The binder covered a largely nonpolar surface of the flagellar assembly factor FliW from Brevibacillus, made up of several strands, their neighbouring loops and a stretch near the C terminus. It was a 76-residue minibinder that met this surface mainly with side chains from its own strands.

Target sequence: MTEPVDRLKPLKVFFEEGLPGFHEYHFFQLQQPEPGSPYFVLTSLDNPSIELGAIDPFHFFPSYEFTLSEYDKDRMRIGEESSIIIVNIVTLHPDGLVTVNLKAPVVINLENRMAKQIILNEEKYPIRQPLFTVQSKVAQE

Starting binder sequence: QREFEFEFEDGRPVVRNPEPGIRRVAAVPLPDDPNGSGLLIIVVEDDDGDLSYYFYWYRARTRRVIYLFSQRFRRR

Computed backbone of the complex, before any changes:
């Protein structure tokens, strides 16, 4: 049988202004099922029933790019030497479509664990970018 | 966290002894992954007609399946 599963250490992260849609929730943990996985789960420590799927956008969209404002860099203490993680939250829709919000990346400063969901001003990236579809029946796409 | 039992057939995860409410078991392989890993999704319909989607990560080479998250819908 398989060895006992060692979960990757969860990364505790702090959203000073909360997460949009969940403004009262400031503390989350980010988990990756294994190193190299482009899939993540963001779970509220304030309300553990709130679980959000997330993905590494650069894995799925190699051309994805954006610039952090000087305001956001200052607030998050992001400098030239900072290590950061970018994840984008996915949404599962009732018809089985899974979309990713490319307009609003979550930026995490690994040095201080500060996190913020940034709303991009450009119309370049959609809120509901299709990622894949889960069919409820085998016979259709 | 819902507890399913899994087996692997030809590098693909399958649910052992699936209960009647399971409507779909779908795998989304990670391309070019040497461990044969990917995302496994199980769709369950309950007696009220609500759908629940369960997301797992699988690694075929080690026959591992790890729960990620789930979501329930009351919409039609």
């Amino acid at each position: 049988m398989t060895e006992p599963v060692d979960r990757l250490k969860p990364l505790k992260v702090f959203f000073e202004e909360g997460l949009p849609g969940f403004h009262e929730y400031h503390f989350f943990q980010l988990q990756q099922p294994e190193p190299g996985s482009p899939y993540f789960v963001l779970t509220s420590l304030d309300n553990p029933s709130i679980e959000l799927g997330a993905i590494d956008p650069f894995h799925f969209f190699p051309s994805y790019e954006f610039t952090l404002s000087e305001y956001d860099k200052d607030r998050m203490r992001i400098g030239e030497e900072s290590s950061i993680i970018i994840v984008n939250i996915v949404t599962l829709h009732p018809d089985g479509l899974v979309t990713v919000n490319l307009k609003a990346p979550v930026v995490i400063n690994l040095e201080n664990r500060m996190a913020k969901q940034i709303i991009l001003n450009e119309e370049k990236y959609p809120i509901r970018q299709p990622l894949f579809t889960v069919q409820s029946k085998v016979a259709q796409e | 966290q819902r507890e399913f039992e899994f087996e692997f057939e030809d590098g693909r995860p399958v649910v052992r002894n699936p209960e009647p409410g399971i409507r779909r078991v779908a795998a989304v392989p990670l391309p070019d992954d040497p461990n044969g890993s990917g995302l496994l999704i199980i769709v369950v319909e309950d007696d009220d007609g609500d759908l629940s989607y369960y997301f797992y990560w699988y690694r075929a080479r080690t026959r591992r399946v790890i729960y990620l998250f789930s979501q329930r819908f009351r919409r039609r």

On the target, the site ran from the loop holding P33, E34 and P38, across strand residues Y39, V41 and L92, to the C-terminal stretch from F132 to V138. Nothing was measured at the bench: all structures and effects on binding were a model's predictions. Each mutant was built from and compared with the baseline, the best design up to that point.

## Mutant 1

The starting binder received L to I at position 30, V to Q at position 43 and Y to F at position 53. Its loop residue L30 had touched target P38 and H59, V43 on strand 4 had grazed V134 and Q135, and Y53 on strand 5 had rested against L92, G96 and V134. The combination was predicted to be very harmful. The model could not place the mutant reliably, so there were no new contacts to read and no single substitution to blame.

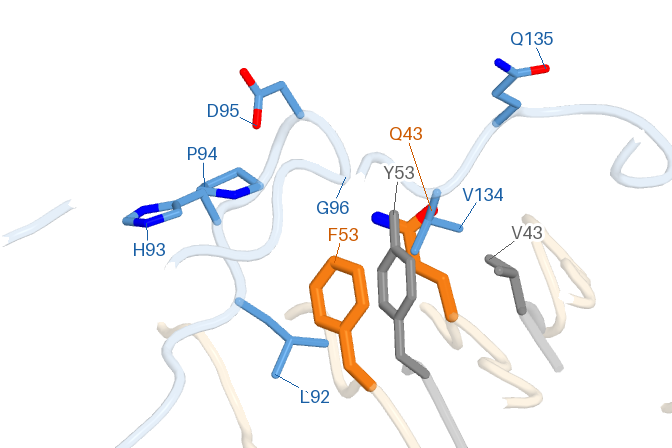
Y to F at position 53 and V to Q at position 43 near target L92, G96, V134 and Q135, with old side chains gray, new ones orange and target residues blue. Each close-up shows one of several predicted models, with close polar atoms joined by dashes; the discussion ignores those that don't recur across predictions.

## Mutant 2

I to V at position 41 shortened a strand 4 side chain that lay against target F132 and V134. This was predicted to weaken binding. The binder's placement became uncertain, though losing a methyl group may have left this nonpolar contact underfilled.

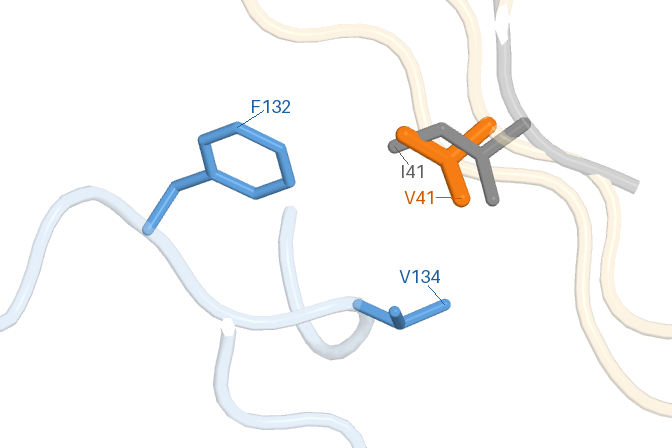
I to V at position 41, beside target F132 and V134.

## Mutant 3

V to L at position 43 enlarged a residue that only brushed target V134 and Q135. The mutant came out behind in the prediction, with no dependable bound arrangement. Leucine is longer than valine and less inclined to form strands, and either property could have mattered.

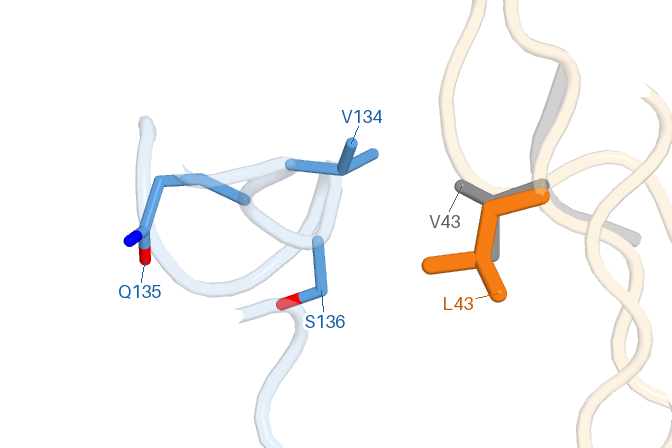
V to L at position 43, near target V134, Q135 and S136.

## Mutant 4

R to Y at position 75 changed a binder loop residue with no lasting hold on the target. The substitution was predicted to be severely damaging, and no reliable complex emerged. It traded a positive charge for an aromatic ring, but the contacts did not explain the loss.

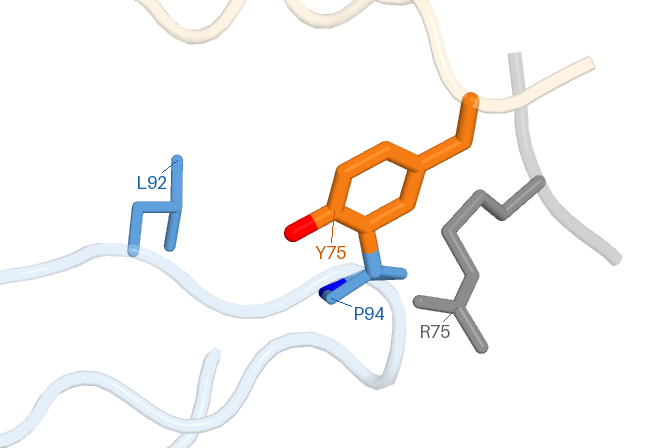
R to Y at position 75, with target L92 and P94.

## Mutant 5

E to R at position 9 reversed a charge on binder strand 1, away from the interface. It was predicted to be helpful, and R9 entered the baseline. The arginine made no persistent target contact either, so any benefit was presumably indirect, through the binder's fold or overall charge.

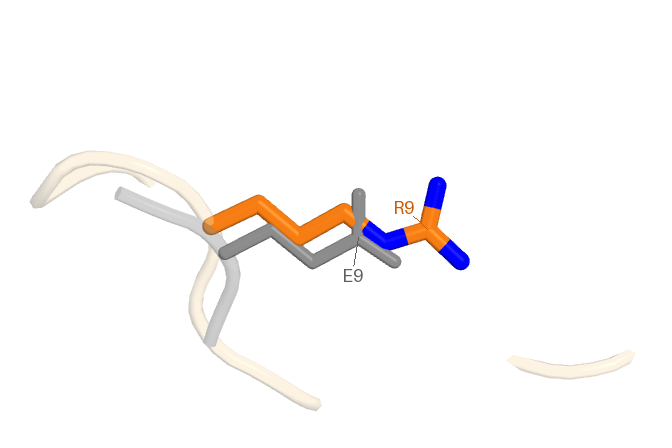
E to R at position 9, with no target residue near enough to draw.

## Mutant 6

R to E at position 24 reversed a charge on strand 3, where the baseline's arginine touched target Q135 and S136. This was predicted to strengthen binding, and E24 was carried forward. The glutamate stayed against Q135. Elsewhere, binder R64 gained a salt bridge to target D6, and binder L30 left target H59. A negative charge may have better suited the neighbourhood of target K137, although no salt bridge to it appeared.

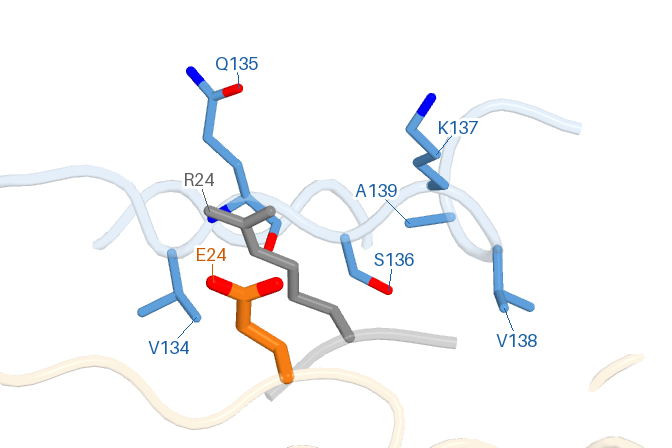
R to E at position 24, alongside target Q135, S136, K137 and V138.

## Mutant 7

W to F at position 57 shrank a strand 5 side chain that had spanned target P33, E34, S37, P38 and Y39 and hydrogen-bonded to E34. The substitution was predicted to be harmful. Phenylalanine still reached E34, S37 and Y39, and binder L30 picked up Y39, but the proline contacts and hydrogen bond at position 57 were gone. This loop probably favored both the breadth of the indole ring and its NH donor.

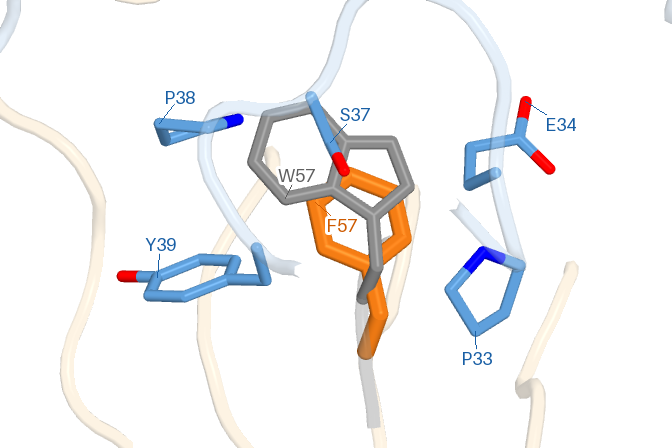
W to F at position 57, with target P33, E34, S37, P38 and Y39.

## Mutant 8

This mutant combined Y to L at position 53, Y to Q at position 67 and F to D at position 69. Binder Y53 had contacted target L92, G96 and V134, while on strand 6, Y67 had skimmed E51 and F69 had covered V41, E51 and G53. It came out far behind in the prediction and could not be positioned with confidence. An aspartate facing nonpolar V41 and acidic E51 was a plausible cause, but it was not tested alone.

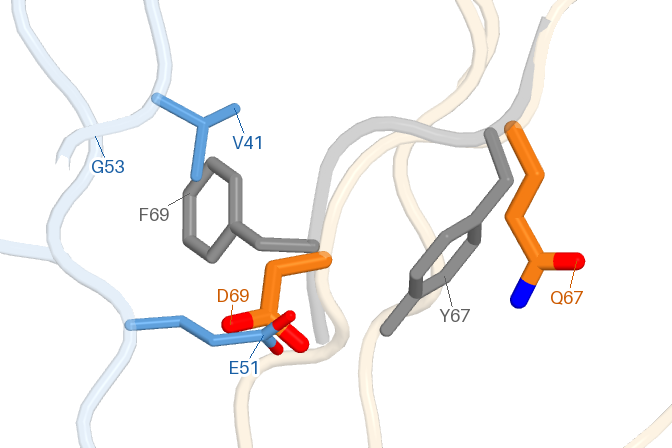
F to D at position 69 and Y to Q at position 67, overlaid on the earlier design's pose near target V41, E51 and G53.

## Mutant 9

V to T at position 14 altered a strand 2 residue that stood clear of the target. The change was predicted to be harmless but offered no gain, so the baseline kept valine. Threonine also stayed off the interface, and its similar branched shape probably suited the strand.

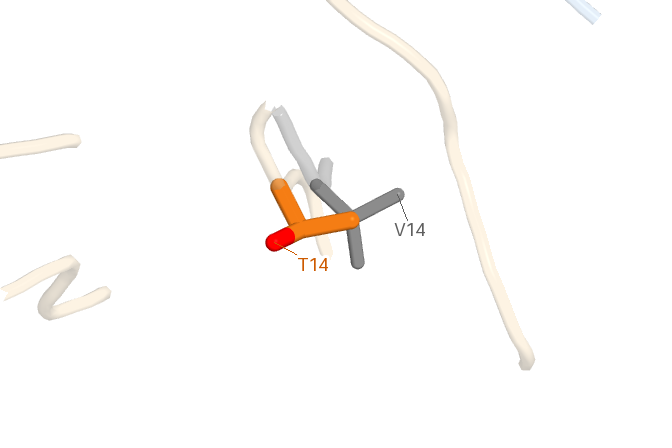
V to T at position 14, with no target residue within drawing range.

## Mutant 10

A to V at position 26 and A to P at position 27 accompanied I to V at position 41. Neither strand 3 alanine had engaged the target consistently, whereas I41 had touched target F132 and V134. Together they were predicted to be advantageous, and all three joined the baseline.

V26 now met target V134, V41 kept V134 but lost F132, and P27 had no regular target partner. Binder R64 gained a salt bridge to target E34, which binder I66 also reached. Since V41 alone had been unfavorable in mutant 2, context appeared to matter. The larger V26 may have filled space that V41 vacated, though its effect could not be separated from the proline's.

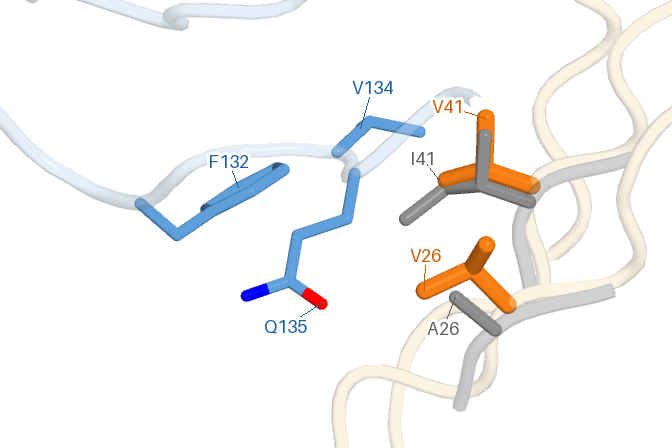
I to V at position 41 and A to V at position 26, with target F132, V134 and Q135.

## Mutant 11

The substitutions were V to I at position 26, V to A at position 43 and I to L at position 66. Binder V26 had touched target V134, V43 had grazed V134 and S136, and I66 on strand 6 had lain against P33 and E34. The set was predicted to weaken binding. I26 retained V134, A43 fell out of contact, and L66 held only P33. Also lost were binder L30's contact with target F60, W57's with P38 and the R64 salt bridge to E34. This suggested a looser fit around the target loop, without singling out a substitution.

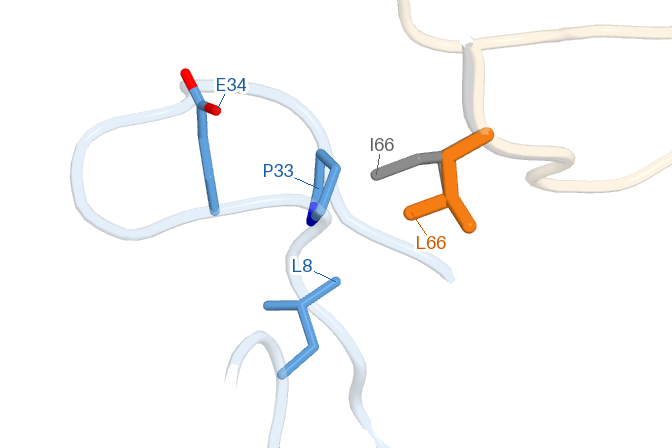
I to L at position 66, near target L8, P33 and E34.

## Mutant 12

Y to D at position 53 came with I to W at position 66 and L to M at position 68. Binder Y53 had touched target L92 and V134, I66 had touched P33 and E34, and L68 had touched P33 and V41. The trio was predicted to be tolerated, and the baseline stood.

D53 lost the tyrosine's contacts. W66 added target D6 and L8 and a hydrogen bond to the P33 backbone, while M68 added Y39 and F40. Binder E5 and F6 engaged the target's N terminus, including a backbone hydrogen bond from F6 to E3, but target E34 lost its packing with W57 and its salt bridge with R64. Gains and losses may have cancelled.

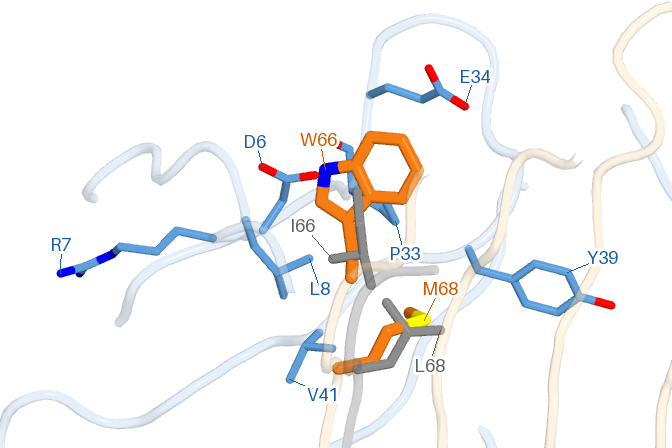
I to W at position 66 and L to M at position 68, with target D6, L8, P33, E34, Y39 and V41.

## Mutant 13

F to A at position 73 removed a strand 6 ring that had lain over target L92, H93 and P94. This was predicted to be damaging. Alanine kept none of those contacts, and binder F55 and I66 parted from target F132 and E34, respectively. A methyl group was probably too small to cover this patch.

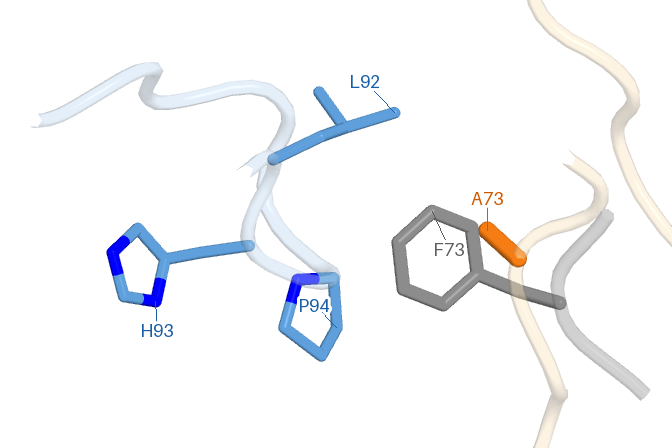
F to A at position 73, with target L92, H93 and P94.

## Mutant 14

L to F at position 68 put a ring where leucine had met target P33 and V41. The mutant came out behind in the prediction. F68 kept those contacts and added Y39 and F40, but binder I66 lost P33 and E34, and the R64 salt bridge to E34 broke. Methionine had reached the same target residues in mutant 12, so the trouble may have been a rigid ring crowding its neighbours.

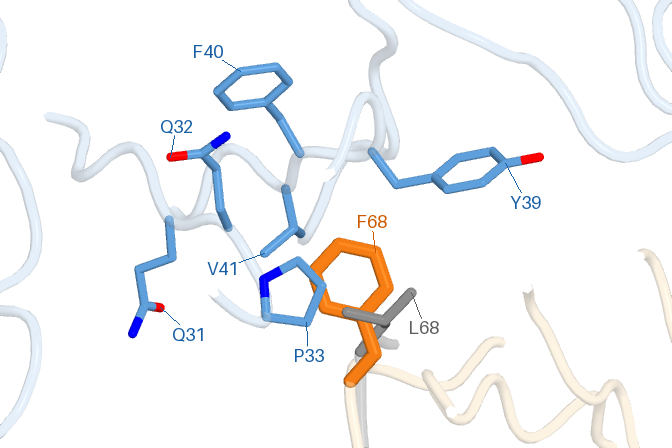
L to F at position 68, among target P33, Y39, F40 and V41.

## Mutant 15

F to Y at position 69 added a hydroxyl to the ring covering target V41, E51 and G53. It was predicted to be harmless, with no advantage, and F69 stayed. Tyrosine made the same contacts, although binder F55 lost target F132 and binder I66 lost E34. The shared aromatic ring was probably what counted here.

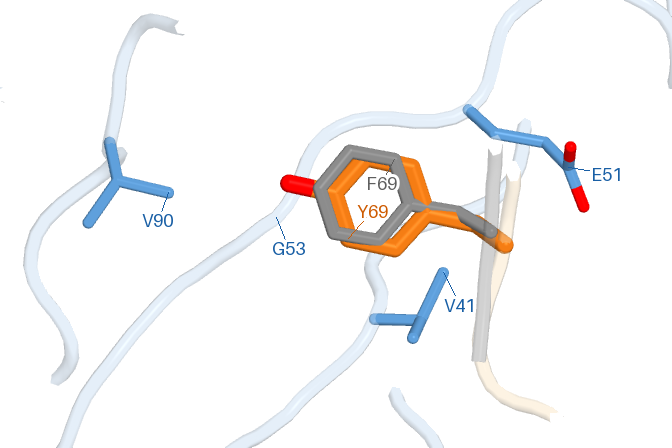
F to Y at position 69, with target V41, E51, G53 and V90.

## Mutant 16

W to M at position 57 replaced the indole that lay across target P33, E34, S37, P38 and Y39 and hydrogen-bonded to E34. The substitution was predicted to weaken binding greatly. Like phenylalanine, methionine retained E34, S37 and Y39 but lost the prolines and the hydrogen bond. Its lack of a flat ring may explain the larger penalty, though the two were compared with different baselines.

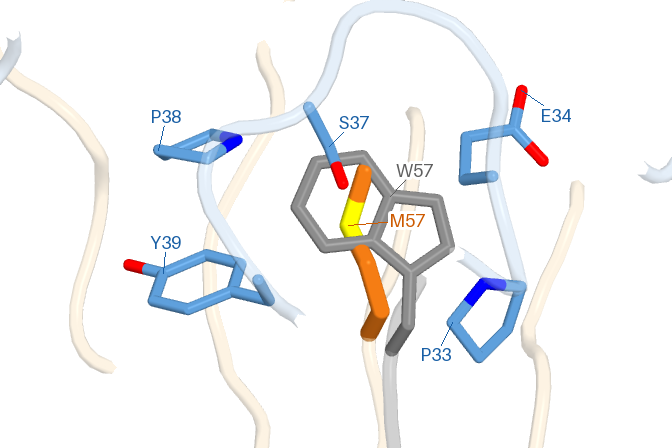
W to M at position 57, with target P33, E34, S37, P38 and Y39.

## Mutant 17

This mutant carried E to W at position 24, E to V at position 45 and F to R at position 73. Binder E24 had touched target Q135 and S136, E45 on strand 4 had brushed V138, and F73 had covered L92, H93 and P94. The combination was predicted to be strongly harmful. W24 and R73 kept their predecessors' partners, R73 added a hydrogen bond to the L92 backbone, and V45 lost only the marginal contact. These changes did not explain the drop, though the shift toward positive charge may have contributed.

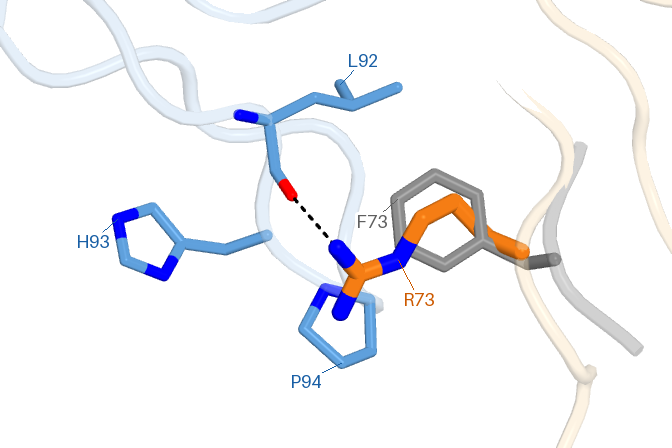
F to R at position 73, with target L92, H93 and P94.

## Mutant 18

L to E at position 51 introduced a charge on strand 5, where leucine had leaned on target V138. The mutant came out about level in the prediction and was not carried forward. Glutamate only skimmed S136 and V138, suggesting that the leucine's contact contributed little.

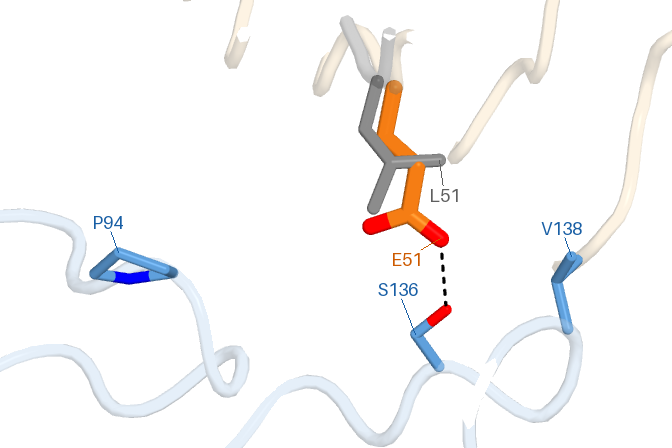
L to E at position 51, near target P94, S136 and V138.

## The final design

The best design was mutant 10, which differed from the start by R9, E24, V26, P27 and V41. It came out far ahead of the starting binder in the prediction, with a confidently modelled interface.

Final binder sequence: QREFEFEFRDGRPVVRNPEPGIREVVPVPLPDDPNGSGLLVIVVEDDDGDLSYYFYWYRARTRRVIYLFSQRFRRR

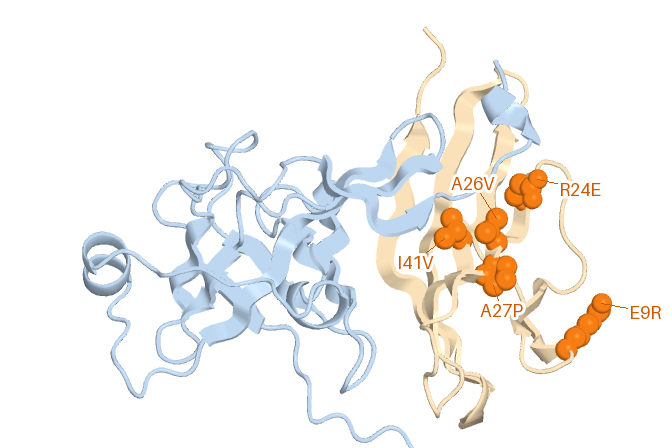
The whole final complex, with the target pale blue, the binder pale orange and side chains that differ from the start as orange spheres.

## What the predictions favored

The predictions favored a nonpolar strand face with well-placed aromatic rings. The clearest preference was for tryptophan at binder position 57, spanning the target's P33 to Y39 segment and hydrogen-bonding to E34, with binder R59 and R64 forming salt bridges to the same glutamate. Phenylalanine suited position 73, over target L92, H93 and P94, and either phenylalanine or tyrosine suited position 69, over V41, E51 and G53.

Around these rings, moderate aliphatic side chains fared well: I66 and L68 against target P33, and V26 and V41, introduced together with P27, against target V134. Valine remained the preferred residue at position 43. Arginine at position 9 and glutamate at position 24 were each predicted to help, for less certain reasons, while positions 14 and 51 accepted polar residues.

The predictions argued against shrinking binder W57 or F73, shortening I41 on its own, or placing leucine at 43, phenylalanine at 68 or tyrosine at 75. Charges at 69 and 73 were suspect, though tried only alongside other substitutions. Reaching more of FliW brought no predicted gain when existing contacts, notably those around target E34, were given up in exchange.